# Shaping a helical minibinder for a Pam3 gp18 domain protein

The target is a Bacillota protein containing a cyanophage baseplate Pam3 plug gp18 domain.

Target sequence, possibly one domain of the full protein: MIDYISIEKNLIPYQFDIQLGGITFTSEINYNGEYDYFTIDLYKGEEVVLLGEKIVYGKPLFTTFLHLPIPPVLIVPLDLADEETRVTYENLNVKVFLYIIGDEPDAIQ

The starting design, a 74-residue minibinder: SEREREITKITIARAEALVRLSARIIANLIVRVDALEKAGQTVELKKNQDILRLVQSGKKDFTAKAAANKALLQ

A model of the two together, with the target as the first chain:
């Protein structure tokens, strides 16, 4: 029911296009092996929106700098089974997922 | 500075838009949680309740961010 961004960990770093809130963005995901964390870069067309956003458990992506042209949706790294508390290489796209909240058309309308 | 005031104004507008988005998501989740509860779908109920709490917490944070930035314009 809840959509998420699928990550191919073995392909990192890589870019992909994604439609968020009806707007097409290009993202690049990177991994820092020294400190075991991921970052995401965000582009809108050829324009850089944000570079190096750290993917932090429970923190909605892209909300640190609200003056930037960020996607009009909430994307949150979560384990809905409540077993994990951090985003790690081991658990990303296994137990922890980047859930897209609010990108679904309103069924009540 | 003029740039700092402009960034502050944009931040307020975006935070308030996120408050409105969060409010819409919360309203939809309340309806869904009620339906799942009546249907006895315990696993899906818990998932949607967790998301509801998270979005409610985020809405509070965006509200506070808007208020803090409005104070900077005073």
């Amino acid at each position: 029911m809840i959509d998420y961004i699928s990550i191919e960990k073995n392909l990192i770093p890589y870019q992909f296009d994604i439609q968020l809130g009806g707007i097409t963005f290009t993202s690049e995901i990177n991994y820092n092996g020294e400190y075991d964390y991921f970052t995401i870069d965000l582009y809108k067309g050829e324009e850089v929106v944000l570079l190096g956003e750290k993917i932090v458990y429970g923190k909605p992506l892209f909300t640190t700098f609200l003056h930037l042209p960020i996607p009009p949706v909430l994307i949150v790294p979560l384990d809905l089974a409540d077993e994990e508390t951090r985003v790690t290489y081991e658990n990303l796209n296994v137990k922890v997922f980047l859930y897209i909240i609010g990108d679904e058309p309103d069924a009540i309308q | 500075s003029e740039r700092e005031r402009e960034i502050t104004k944009i931040t307020i507008a975006r935070a308030e838009a996120l408050v409105r988005l969060s409010a819409r998501i919360i309203a939809n989740l309340i309806v869904r949680v009620d339906a799942l509860e009546k249907a006895g779908q315990t696993v899906e109920l818990k998932k949607n309740q967790d998301i509801l709490r998270l979005v409610q917490s985020g809405k509070k944070d965006f509200t506070a961010k808007a208020a803090a930035n409005k104070a900077l314009l005073q």

The site combines nonpolar strand residues of the target, including Val73, Leu74, Val76, Leu78 and Ile101, with neighbouring loops. One loop presents Leu66 and His67, while others carry the acidic Asp82, Asp103 and Glu104. The binder meets this surface with two helices.

All structures and binding outcomes here come from computation, not experiment. Each mutant is built from and compared with the current lead, initially the starting design.

## Helix 1 and neighbouring contacts

The first mutant combines Asn28 to Tyr with Phe62 to His, and its predicted binding is weaker. In the current lead, Asn28 of helix 1 only grazes target Ile108, while Phe62 of helix 2 rests against target Thr63 and Leu74. A more polar ring may suit that patch poorly, but the mutant cannot be placed reliably and either edit could be responsible.

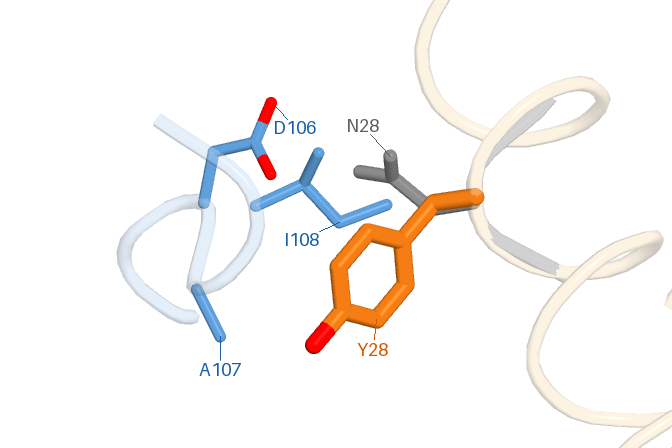
Asn28 to Tyr is laid onto the earlier design's pose near target Asp106, Ala107 and Ile108, with the old side chain gray, the new one orange and target residues blue. Here and below, any dashes link polar atoms that lie close in one sampled model; a bond that most other predictions lack is treated as absent in the text.

Leu21 to His with Ile25 to Gln, both in helix 1, leaves predicted binding about the same. His21 keeps the contact with target Val73, adds Gly102 and hydrogen-bonds to the Ile101 backbone. Gln25 keeps target Gly102 but loses Ile101, which binder Val55 now touches, and binder Arg24 gains a salt bridge to target Asp106. New polar contacts may offset the lost nonpolar surface. Neither edit is kept.

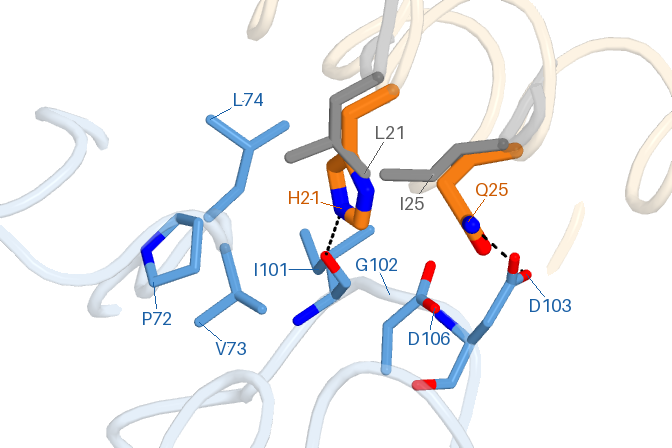
Leu21 to His and Ile25 to Gln are shown with target Val73, Ile101 and Gly102.

Ala15 to Leu is expected to hurt. This helix 1 alanine just reaches target Leu66, and the leucine mutant has no dependable modelled position. There may be too little room here for a larger side chain.

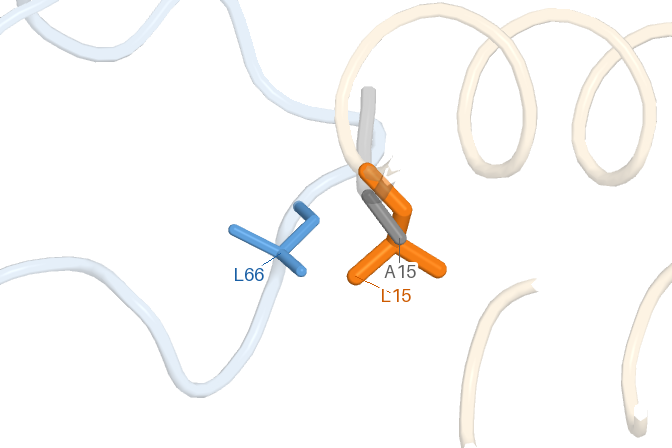
Ala15 to Leu is shown beside target Leu66.

Ile10 to Trp ranks about level with the current lead and is set aside. Both side chains lie against target His67. Elsewhere, binder Arg14 gains contact with target Leu68, and binder Leu21 and Arg24 engage target Asp103, but these additions bring no clear benefit.

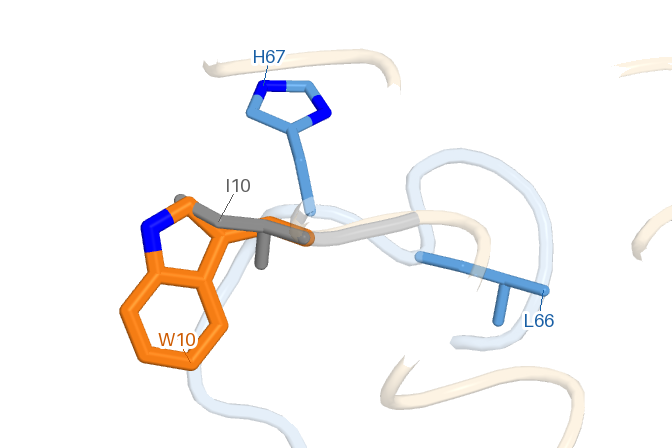
Ile10 to Trp is shown with target Leu66 and His67.

A mutant carrying Ala15 to Ile and Ile25 to Val is expected to be a weaker binder. Its placement is uncertain. Shortening residue 25 could loosen its contact with target Ile101 and Gly102, while added bulk at position 15 could crowd target Leu66, as leucine may have done. The two effects cannot be separated.

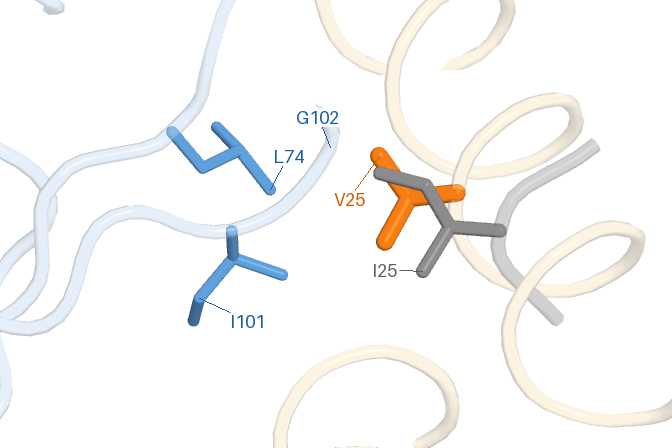
Ile25 to Val is shown with target Leu74, Ile101 and Gly102.

Pairing Ile7 to Met with Arg32 to Glu gives a predicted loss. Toward opposite ends of helix 1, Ile7 touches target His67 and Arg32 forms a salt bridge with target Glu104. Reversing that charge could turn attraction into repulsion, although no trustworthy complex emerges and the methionine may also contribute.

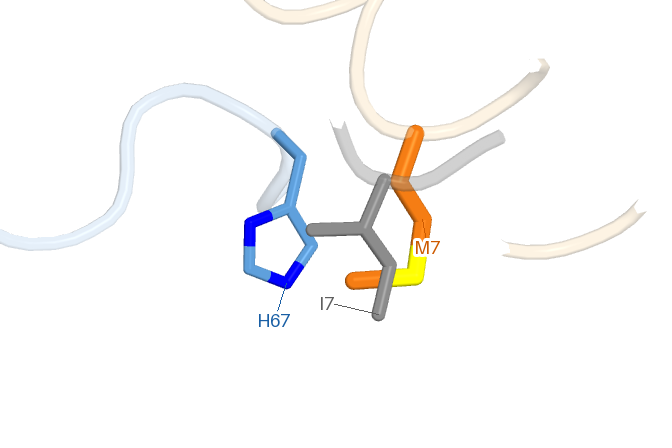
Ile7 to Met is shown beside target His67.

Arg24 to His ranks lower. The arginine makes only marginal contact with target Asp106, and the mutant's binding geometry is unresolved, so contacts explain little. A long, positive side chain may suit this acidic stretch better than a shorter, mostly neutral one.

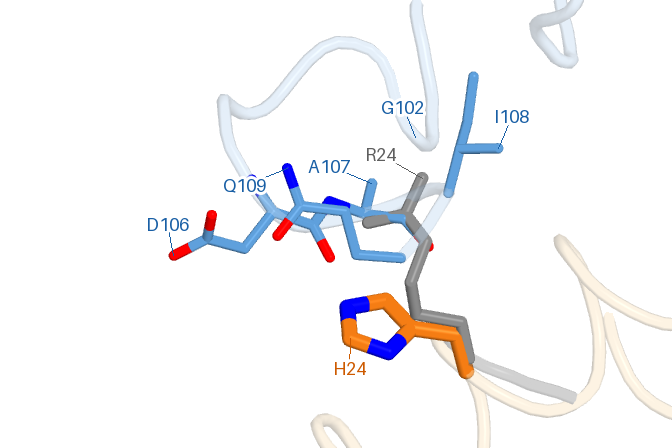
Arg24 to His is shown with target Gly102, Asp106 and Ile108.

With Arg14 to Trp, predicted binding is weaker. Arg14 leans on target Leu66 and hydrogen-bonds to the backbone of Leu66, His67 and Leu68. The mutant finds no convincing fit, plausibly because tryptophan's rigid ring and single donor cannot reproduce that network.

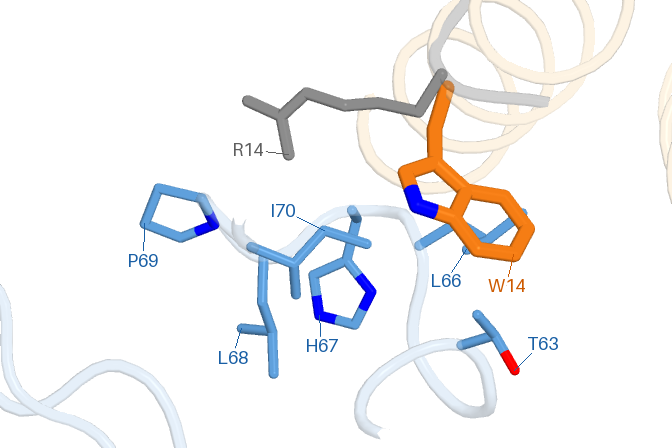
Arg14 to Trp is laid onto the earlier design's pose beside target Leu66, His67 and Leu68.

## The target's strands and the Leu66 loop

Lys65 to Thr makes essentially no difference to predicted binding and is not retained. This helix 2 lysine hydrogen-bonds to the backbone of target Thr64, whereas threonine merely brushes target Leu66. The bond appears dispensable, perhaps because water readily replaces it.

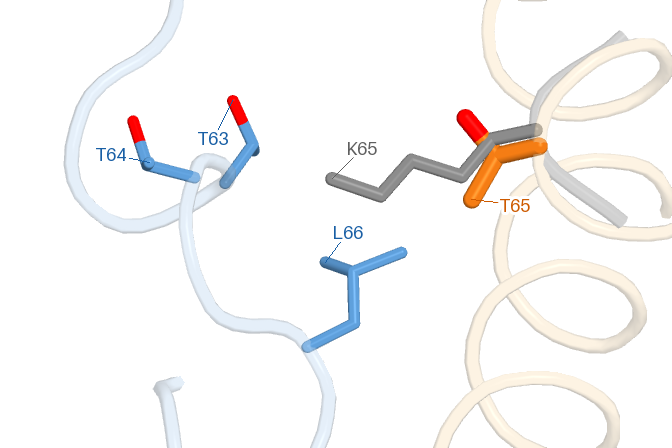
Lys65 to Thr is shown with target Thr63, Thr64 and Leu66.

Leu54 to Val produces a large predicted gain, and the mutant becomes the current lead. Before and after, this helix 2 residue sits against target Val76 and Leu78, so its partners alone do not explain the result. Valine is shorter but still nonpolar, and may let the helix settle more comfortably onto the strand.

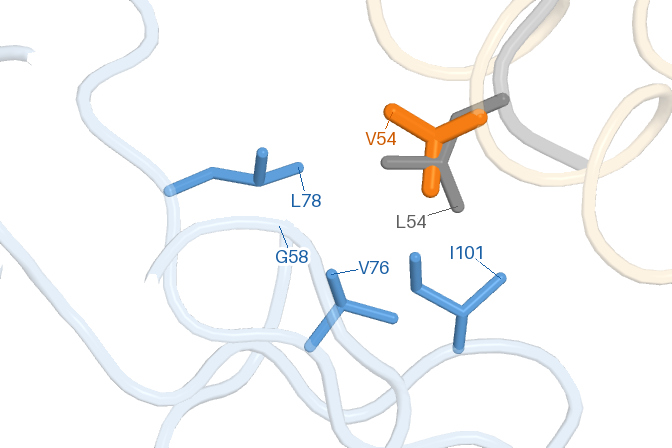
Leu54 to Val is shown with target Val76, Leu78 and Ile101.

Arg14 to Glu ranks far lower. The hydrogen bonds to the target's Leu66 loop disappear, leaving glutamate in faint contact with target Phe65. The binder shifts: its Ile7, Leu18 and Val54 lose target His67, Leu66 and Val76, respectively, although Leu18 and Leu21 find new partners. A carboxylate cannot donate hydrogen bonds to backbone carbonyls, which probably makes it a poor match for this loop.

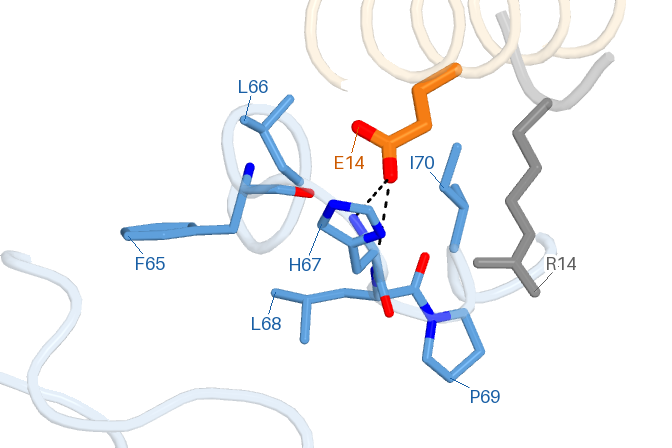
Arg14 to Glu is shown with target Phe65, Leu66, His67 and Leu68.

Leu21 to Gly together with Ser22 to Glu is expected to hurt greatly. In the current lead, Leu21 meets target Val73 and Ser22 lightly touches target Leu74. Glycine removes a nonpolar side chain and tends to destabilize helices, while glutamate would bring charge near a nonpolar strand. Either could explain why the mutant has no reliable placement.

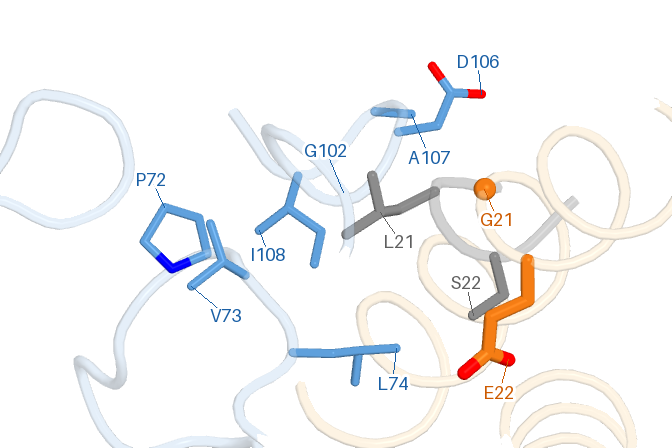
Leu21 to Gly and Ser22 to Glu are shown with target Pro72, Val73 and Leu74.

Ile10 to Arg is expected to help, and it joins Val54 in the current lead. Arginine preserves the contact with target His67, while hydrogen bonds from binder Arg14 and Lys65 to the backbones of target Leu66 and Thr64 drop out. These contacts do not account for the gain. Since tryptophan was neutral here, positive charge near an acidic target may matter more than size.

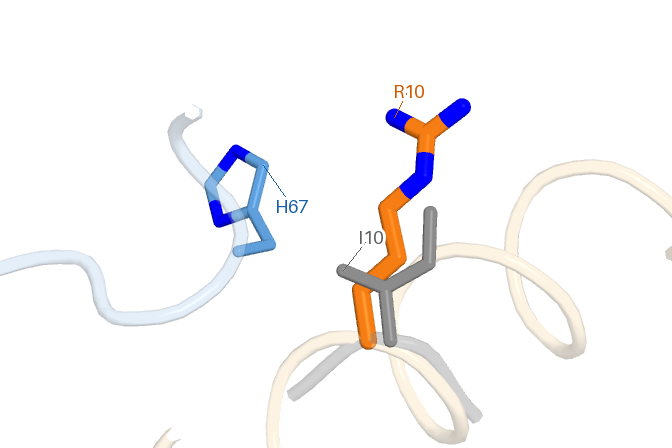
Ile10 to Arg is shown beside target His67.

## Helix 2 and the connecting loop

Binder Gly58 to Asn gives stronger predicted binding and is carried forward. Glycine has no persistent partner, whereas asparagine reaches target Pro60. Binder Leu21 also gains target Pro72, though binder Val54 loses target Val76. The added side chain may fill unused space at the interface.

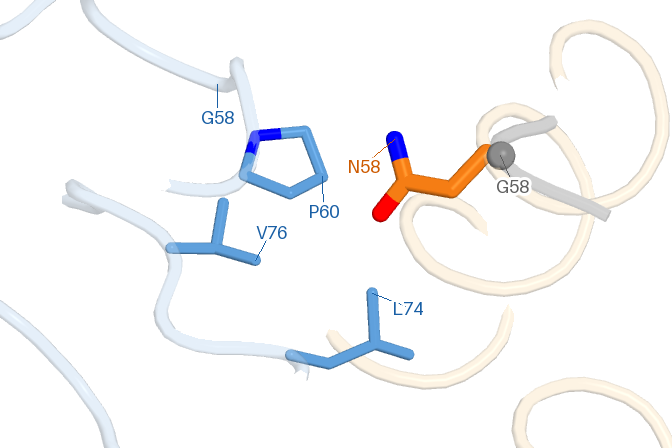
Binder Gly58 to Asn is shown with target Pro60, Leu74 and Val76.

Gln41 to Arg brings a predicted loss and is dropped. Neither residue maintains a target contact from this binder loop. Farther away, binder Arg24 switches its salt bridge from target Glu104 to Asp103, and target Gly102 trades binder Leu21 for Ile25. The cause is unclear, but extra positive charge is evidently not favored everywhere.

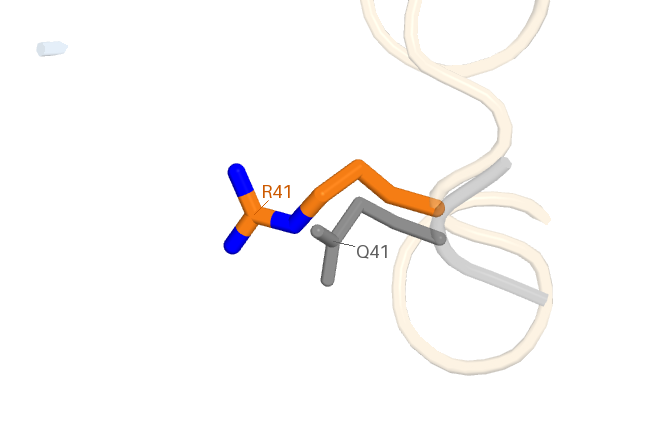
Gln41 to Arg is shown with no target residue close enough to draw.

Combining Arg10 to His with Phe62 to Val makes predicted binding much weaker. His10 still touches target His67. Phe62, however, spans target Pro60, Thr63 and Leu74, and valine gives these up for a glancing contact with target Leu66. Losing the broad ring is a plausible cause, but the favorable Arg10 is removed at the same time.

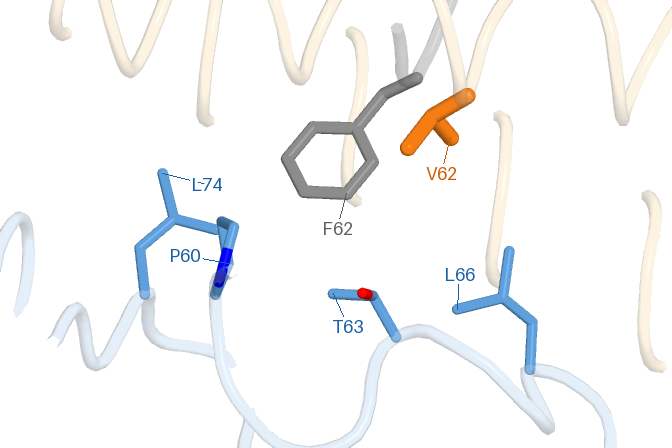
Phe62 to Val is shown with target Pro60, Thr63, Leu66 and Leu74.

The mutant with Thr42 to Lys and Asp50 to Lys ranks higher, and both edits enter the current lead. Asp50 holds a negative charge near target Asp82. Lys50 instead forms a salt bridge with it, hydrogen-bonds to target Tyr57 and lies along target Leu80, while binder Lys46 gives up its own bridge to Asp82. Position 42 has no lasting target contact either way. Replacing repulsion with attraction is the likelier explanation, though neither edit is tested alone.

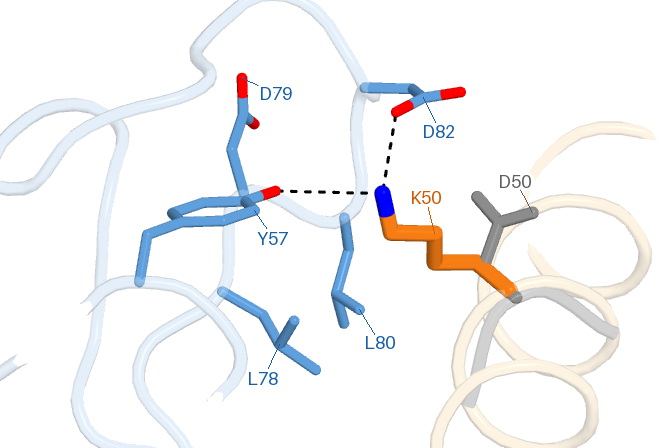
Asp50 to Lys is shown with target Tyr57, Leu80 and Asp82.

Ile51 to Asp causes a large predicted loss and is rejected. Isoleucine nestles against target Leu80 and Ile101, while the mutant cannot be positioned with confidence. Burying a carboxylate there would probably strip away its water without supplying a polar partner.

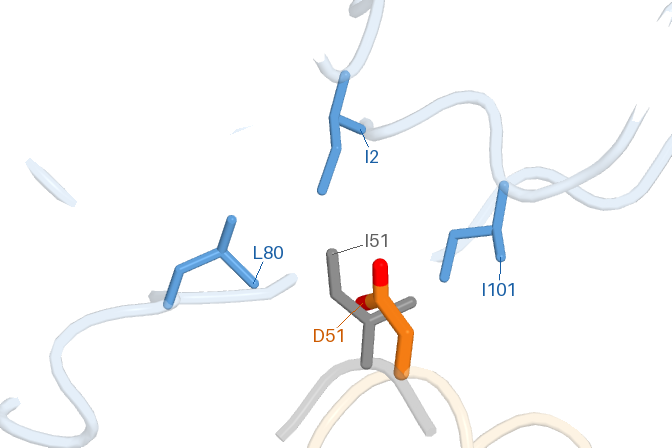
Ile51 to Asp is shown with target Ile2, Leu80 and Ile101.

## The whole interface

The best design carries Ile10 to Arg, Thr42 to Lys, Asp50 to Lys, Leu54 to Val and Gly58 to Asn. It is expected to be a much stronger binder than the start, and its interface is modelled with confidence.

Final sequence: SEREREITKRTIARAEALVRLSARIIANLIVRVDALEKAGQKVELKKNQKILRVVQSNKKDFTAKAAANKALLQ

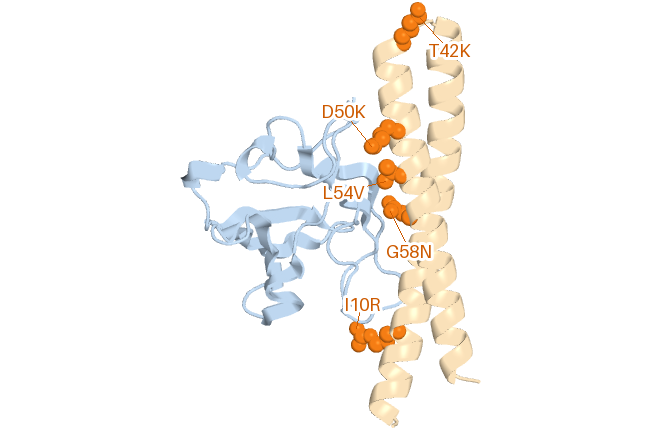
The final complex shows the target in pale blue and the binder in pale orange, with side chains that differ from the start as orange spheres.

The predictions favor a nonpolar centre, with binder Leu21, Ile25, Ile51, Val54, Val55 and Phe62 covering the target's strands and adjacent loops. Compact valine is strongly preferred to leucine at position 54, asparagine is preferred to glycine at 58, and a broad nonpolar ring appears useful at 62. Around this centre, the predictions favor long, positive binder side chains with nearby partners: Arg10 and Arg14 at the target's Leu66 and His67, Arg24 at its Glu104, and probably Lys50 at its Asp82.

The same predictions argue against acidic residues at binder positions 14 and 51, tryptophan at 14, extra bulk at 15, histidine at 24 and arginine at 41. With less certainty, because the edits come in pairs, they also discourage glycine at 21, glutamate at 22 or 32, and replacing Phe62 with a smaller or more polar residue.